The target was a winged helix-turn-helix transcriptional regulator from Myxococcia.

Target sequence: MSQKLITAPPSNDQILQMATRLRVLGEPLRLRLVHQLLQGEFNVTALSVQLGTTQPNISKHLKVLQQNGIVTRRTHKSSAFYGIADRSVVTLCDTVRTGLGISA

Starting nanobody, numbered sequentially along the chain: EVQLLESGGGLVQPGGSLRLSCAASGRTSSIGFWAWFRQAPGKERELVSEINSSGRTKYADSVKGRFTISRDNSKNTLYLQMNSLKPEDTAVYYCNALLGLSGKWREYWGQGTLVTVSS

Predicted structure:
């Protein structure tokens, strides 16, 4: 599949959006959360066990991810479940891993 | 390996309807994003609609209210219901899947099905 680069440089606002996305993903716990959510949808209780940290810490970082369009939250039987919202997050993480020589 | 096969394209008059199908073969269940893209002659391929594992959908502004994406997990099939078709919808429509299996993500494309909207 061929790729076609956008020829116009990003606007100042677009640069800030890009920088924010990268900053949000650049925090190690949030990056670990994203990688766990690539496996499936989980609630805060499951994520806290999986990542070995407290529920309030998980909730704090999930809120940041949600506010930045990286994860979505849905309610099922009064429990909130989180999943990856945007496929570009998948491709970004894969590109970074490939560039670093990290196998999936 | 997953293979995607589109069907349901054809010639239709403006205002008409078509339903596209995309049957997936191979591993049946995974976490992912399923989508329809389209490419008109001389234009870049563009996202038409996407549905993820939780059932959340996205639509290009040009098709909102006219097109509906859905997925039948039991049949491993993705659908695009296209209503109120316009000549601008003429394109080759491609099924796309970005699938996670055991933490590994792979992207798959169908061969495409032609939709022509013309009087």
């Amino acid at each position: 599949m061929s790729q076609k680069l956008i020829t116009a440089p990003p606007s100042n606002d677009q640069i800030l959006q890009m920088a924010t996305r990268l900053r949000v993903l650049g925090e190690p716990l949030r990056l670990r959360l994203v990688h766990q959510l690539l496996q499936g949808e989980f609630n805060v209780t499951a994520l806290s066990v999986q990542l070995g940290t407290t529920q309030p810490n998980i909730s704090k970082h999930l809120k940041v991810l949600q506010q930045n369009g990286i994860v979505t939250r849905r309610t099922h039987k009064s429990s909130a479940f989180y999943g990856i919202a945007d496929r570009s997050v998948v491709t970004l993480c894969d590109t970074v891993r490939t560039g670093l020589g990290i196998s999936a | 390996e997953v293979q995607l096969l589109e069907s349901g394209g054809g010639l239709v008059q403006p205002g008409g309807s078509l339903r596209l199908s995309c049957a997936a073969s191979g591993r049946t269940s995974s976490i992912g994003f399923w989508a329809w893209f389209r490419q008109a002659p001389g234009k870049e391929r563009e996202l038409v609609s996407e549905i993820n594992s939780s059932g959340r959908t996205k639509y290009a502004d040009s098709v909102k209210g006219r097109f509906t994406i859905s997925r039948d997990n039991s049949k491993n099939t993705l659908y695009l219901q296209m209503n109120s078709l316009k000549p601008e919808d003429t394109a080759v429509y491609y099924c796309n899947a970005l699938l996670g299996l055991s933490g590994k993500w792979r992207e798959y494309w169908g061969q495409g099905t032609l939709v022509t909207v013309s009087s």

All structures and binding effects described here were predicted, not measured.

The first candidate changed the binder's F to Y at position 33, A to P at position 35 and N to H at position 96. In the starting design, the initial reference, F33 lay against target I84 through R87, A35 grazed target R87, and N96 hydrogen-bonded to that arginine. The set was predicted to diminish binding sharply. No reliable pose emerged, so the cause was unclear, though every substitution affected a neighbour of R87.

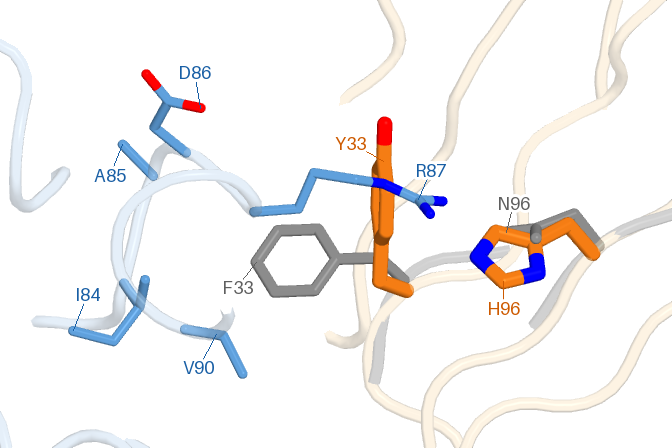
F to Y at position 33 and N to H at position 96, overlaid on the reference pose, with old side chains gray, new ones orange and target I84 through R87 and V90 blue. The close-ups each come from a single predicted structure, whose polar contacts are dashed; the text goes by what most predictions agree on, which may be fewer bonds.

Next came S to Q at position 102, G to H at position 103 and W to I at position 105, all in CDR3. S102 and G103 brushed target Q39, while W105 rested on target L38 and V90. The modelled interaction got much weaker, and the binder could not be placed with confidence. Isoleucine may have covered that hydrophobic patch poorly.

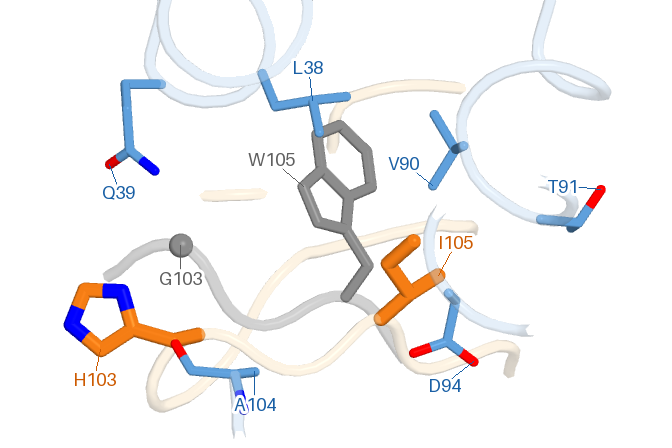
W to I at position 105 and G to H at position 103, overlaid on the reference pose near target L38, Q39 and V90.

Another candidate combined F to Y at position 33, S to T at position 54 and L to R at position 98. F33 covered target I84 through R87, S54 had no stable contact, and L98 leaned on target R87 and V90. It was far inferior by the score and gave no dependable pose. A new positive charge beside target R87 may have contributed.

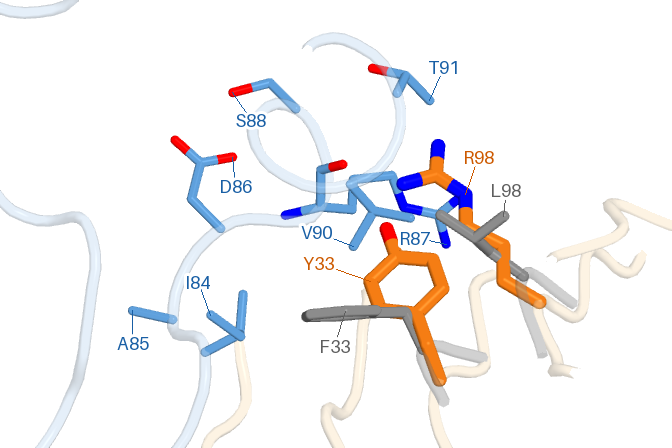
F to Y at position 33 and L to R at position 98, overlaid on the reference pose near target I84, R87 and V90.

In CDR1, I to D at position 31 was paired with F to Y at position 33. I31 had touched target G40, and F33 the target stretch from I84 to R87. The pair was predicted to be strongly deleterious. Without a credible bound arrangement, contacts could not explain the loss, and the starting design remained the reference.

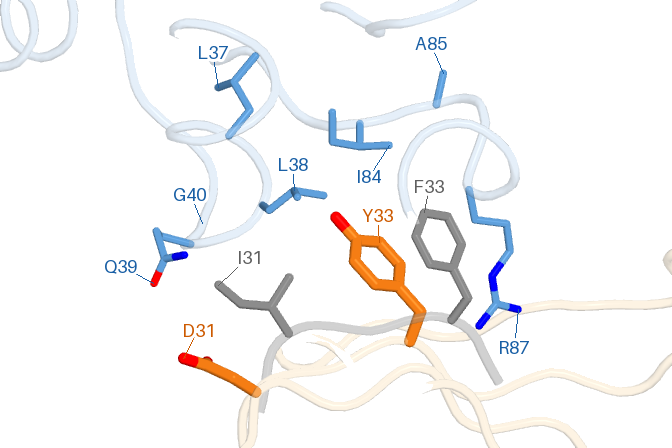
F to Y at position 33 and I to D at position 31, with target G40, I84 and R87.

The following candidate carried I to Y at position 31, N to R at position 52 and G to L at position 100. I31 sat on target G40, N52 skimmed target I84, and G100 had no lasting contact. Together they were predicted to boost binding, and this became the reference. Y31 hydrogen-bonded to the backbone of target L37 and I84 while lying against G40, E41 and G83. Binder R52 bonded to the backbone of target A85, and L100 met target Q39. Longer side chains reaching exposed backbone probably helped, though no single substitution could be credited.

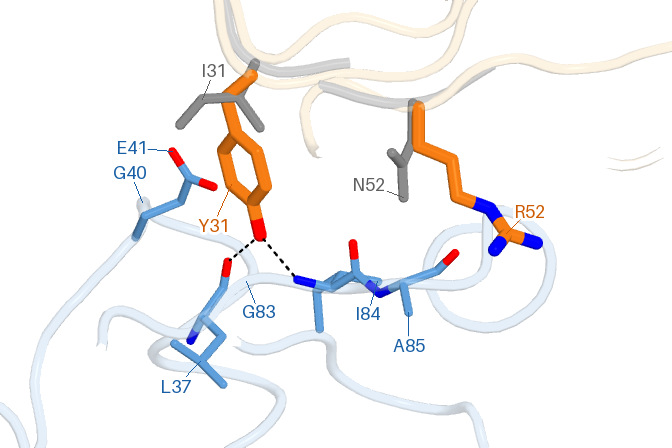
I to Y at position 31 and N to R at position 52, with the old binder overlaid on the new pose near target L37, I84 and A85.

Y to F at position 31 was then tried with L to Y at position 100. Y31 had bridged the backbone of target L37 and I84, and L100 had touched target Q39. The candidate was expected to reduce affinity greatly. F31 lay on target Q39 and G40 without those hydrogen bonds, while Y100 stayed on Q39. Binder F33 lost target A85, although binder E50 and K104 gained packing on target R87 and A104, respectively. The missing hydroxyl at position 31 was the likeliest cause.

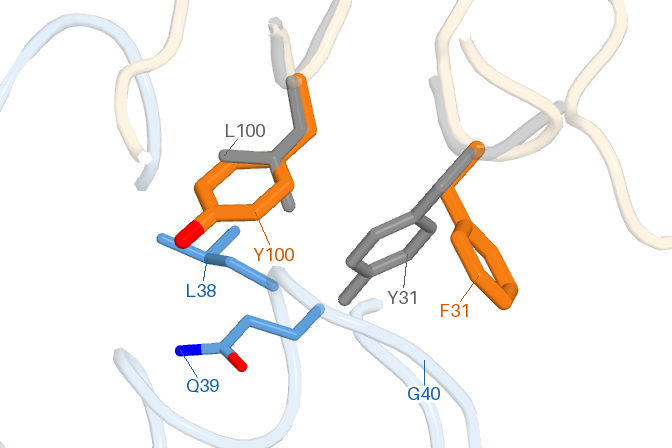
Y to F at position 31 and L to Y at position 100, with the old binder overlaid on the new pose near target L38, Q39 and G40.

The next substitutions were Y to L at position 31, A to Q at position 35 and L to T at position 100. Y31 bonded to target backbone, A35 grazed target R87, and L100 rested on target Q39. The modelled interaction became far weaker. L31 touched only target E41, and T100 scarcely reached target L38. Q35 hydrogen-bonded to target R87, but binder E50 lost its salt bridge there. The new bond apparently could not offset these losses.

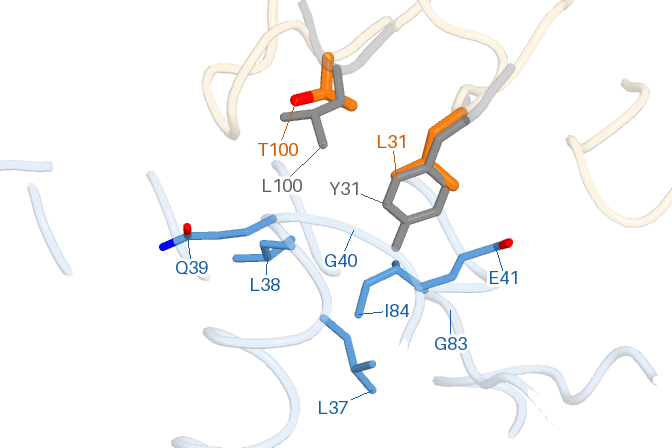
Y to L at position 31 and L to T at position 100, with target L37 through E41 and I84.

One candidate replaced three aromatics: Y to N at position 31, F to Q at position 33 and W to L at position 105. Y31 linked target L37 and I84, F33 covered target I84 through R87, and W105 lay on target L38 and V90, also bonding to the L38 backbone. Predicted binding was greatly diminished, with no trustworthy pose. The smaller side chains probably gave up too much packing surface.

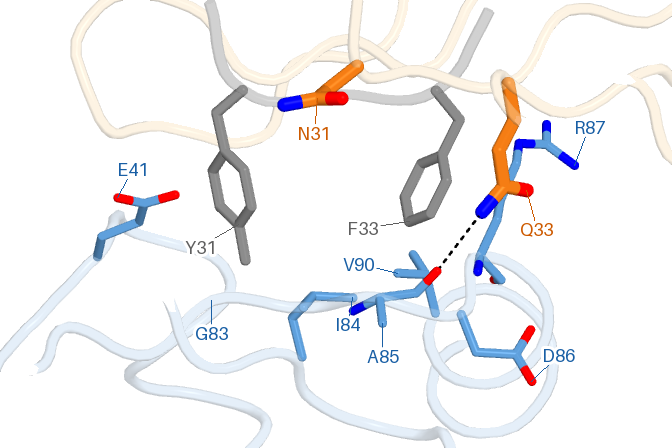
F to Q at position 33 and Y to N at position 31, with target E41 and G83 through R87.

S to W at position 53 and L to I at position 99 altered two residues without stable target contacts. The pair was predicted to be beneficial and was carried into the reference. W53 spread over target E41 and the strand residues T72, R73, R74, G83 and I84. It hydrogen-bonded to the I84 backbone, and its own backbone bonded to R74. Since I99 still made no steady contact, the gain probably came from the large indole covering more of the strands.

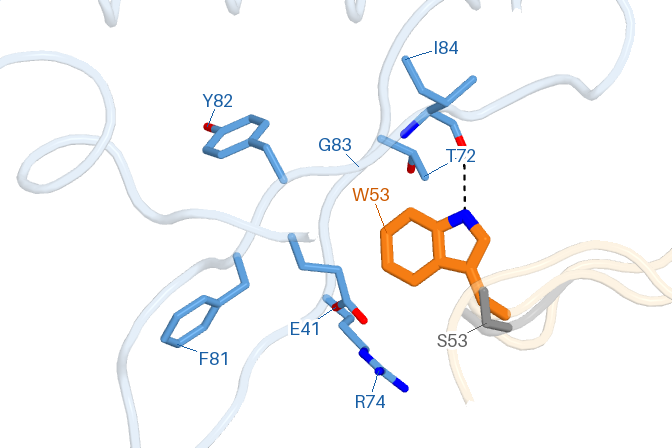
S to W at position 53, with target E41, T72, R74 and F81 through I84.

In CDR2, R to K at position 52 came with S to R at position 54. R52 had bonded to the backbone of target A85, and S54 had brushed target T72. This candidate was inferior by the score. K52 touched A85 without the hydrogen bond, while R54 lay on target T72 and R74 and bonded to the R73 backbone. The lost bond, or added positive charge beside target arginines, may have outweighed the new contacts.

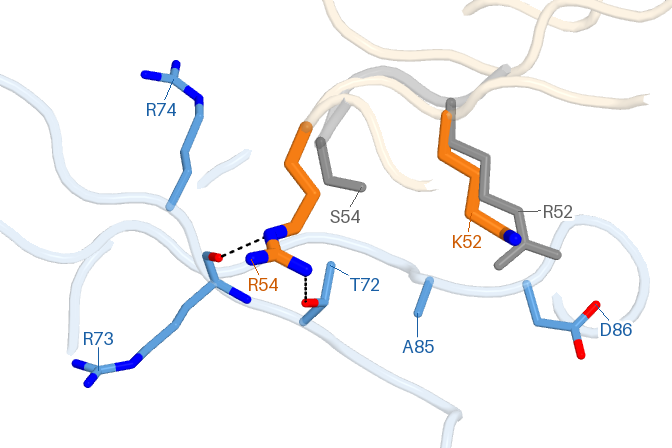
S to R at position 54 and R to K at position 52, with target T72, R73, R74 and A85.

Then came Y to K at position 31, L to Y at position 98 and W to Y at position 105. Y31 held the backbone of target L37 and I84, while L98 and W105 shared target V90 and touched target R87 and L38, respectively. The trio was expected to reduce affinity markedly. No convincing pose was found, leaving the loss of Y31 and crowding near V90 as guesses.

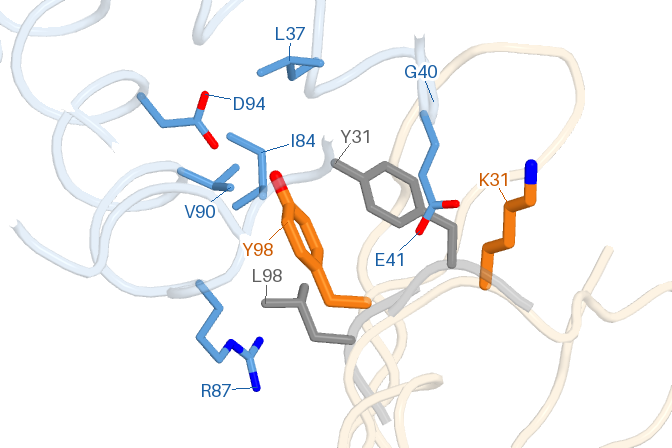
Y to K at position 31 and L to Y at position 98, with target L37, I84, R87 and V90.

A further candidate had Y to Q at position 31, F to A at position 33 and R to Y at position 52. Between them, the old residues gripped target G83 through R87, with backbone hydrogen bonds from Y31 and R52. It was predicted to be highly deleterious, and its placement was uncertain. Removing several neighbouring holds on one target segment probably explained this.

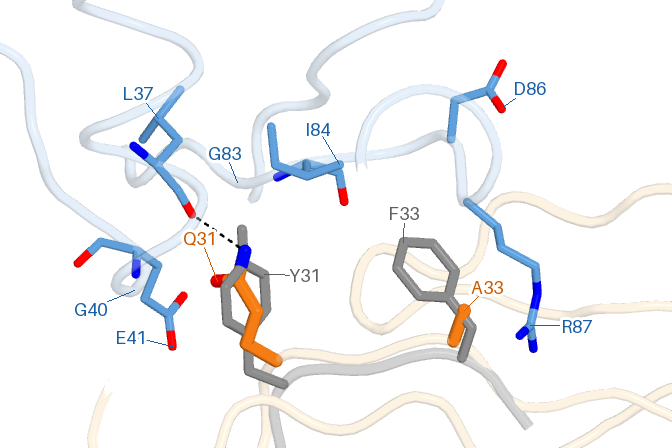
Y to Q at position 31 and F to A at position 33, with target L37, G83, I84 and R87.

S to E at position 30 was combined with Y to N at position 31 and N to Y at position 96. S30 skimmed target E41 and R74, Y31 bridged target L37 and I84, and N96 bonded to target R87. The modelled interaction weakened greatly, leaving no reliable pose. Asparagine may have been too short for the bridge, and tyrosine too bulky beside R87.

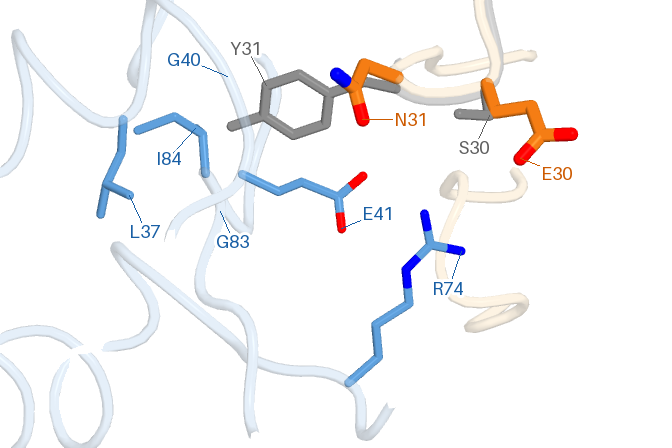
Y to N at position 31 and S to E at position 30, overlaid on the reference pose near target L37, E41, R74 and I84.

The next candidate joined F to Y at position 33 with G to V at position 103. F33 lay along target I84 through R87, and G103 grazed target Q39. By the score it was far inferior. Y33 bonded to the I84 backbone, but its packing shifted from target I84 and A85 toward V90, while V103 still only grazed Q39. The hydroxyl may have displaced a well-seated ring, although losing glycine could also have strained CDR3.

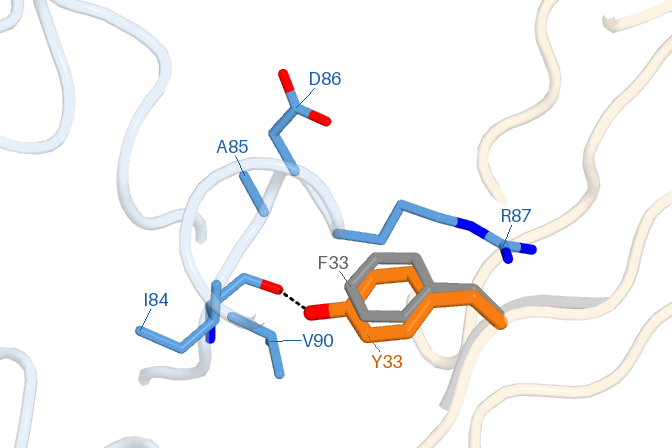
F to Y at position 33, with target I84 through R87 and V90.

Another set comprised W to F at position 34, A to D at position 35 and E to L at position 50. W34 and A35 lightly touched target R87, and E50 formed a salt bridge with it. These substitutions were predicted to diminish binding. D35 made its own salt bridge to R87, while F34 and L50 had no stable contact. The relocated charge may have been less well placed, or the smaller ring may have unsettled the binder's core.

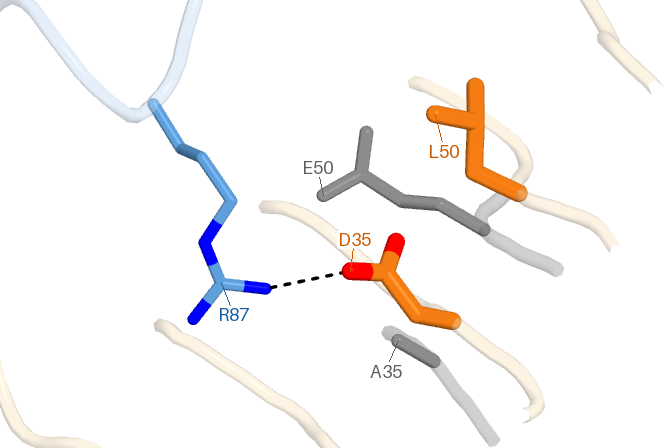
A to D at position 35 and E to L at position 50, with target R87.

R to Q at position 52 was tried alongside L to V at position 101 and W to F at position 105. R52 bonded to the backbone of target A85, L101 had no lasting contact, and W105 covered target L38 and V90 and bonded to the L38 backbone. The candidate was expected to enhance affinity and became the reference. Q52 kept the A85 bond and packed there, V101 made no steady contact, and F105 kept the hydrophobic contacts without the hydrogen bond. Shedding positive charge near an arginine-rich surface may have helped, but the contacts did not clearly explain the gain.

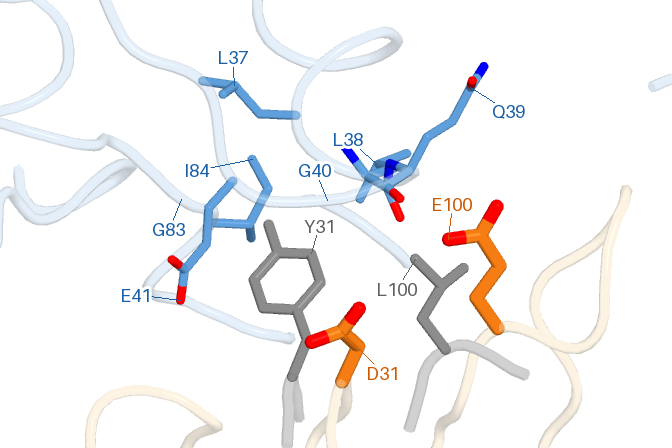

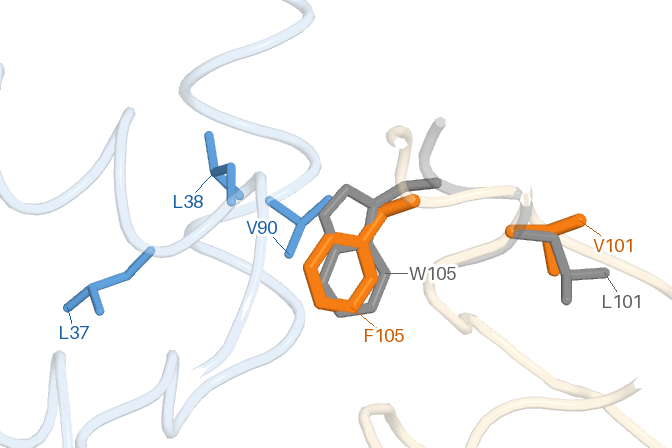

W to F at position 105 and L to V at position 101, with target L37, L38 and V90.

That candidate was the best overall, far superior to the start by the score. It carried the new residues Y31, Q52, W53, I99, L100, V101 and F105.

Final sequence: EVQLLESGGGLVQPGGSLRLSCAASGRTSSYGFWAWFRQAPGKERELVSEIQWSGRTKYADSVKGRFTISRDNSKNTLYLQMNSLKPEDTAVYYCNALILVSGKFREYWGQGTLVTVSS

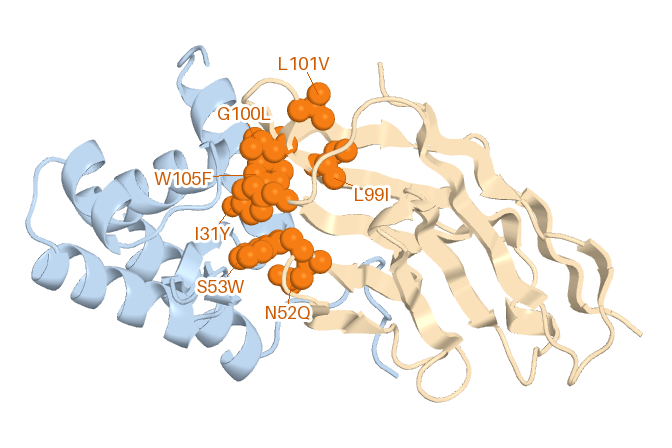
The whole final complex, with the target pale blue, the binder pale orange and side chains that differ from the start as orange spheres.

The predictions favored a binder that combined aromatic packing with hydrogen bonds to exposed target backbone. Position 31 called for tyrosine to bridge target L37 and I84, position 33 for phenylalanine along target I84 through R87, and position 53 for tryptophan across the target strands. Glutamine or arginine at position 52 reached the backbone of target A85. Binder E50 and E107 supplied acidic partners for target R87, with N96 adding a hydrogen bond. L98 and phenylalanine or tryptophan at position 105 covered the hydrophobic patch of target L38 and V90, while L100 rested on target Q39.

The predictions disfavored every candidate that replaced Y31, F33, N96 or L98, as well as those that removed E50, put an aliphatic residue at position 105 or added arginine at position 54 or 98. These substitutions always came in combinations, so their individual costs remained inferences. A new hydrogen bond or salt bridge was generally a poor trade when it came at the expense of an established contact.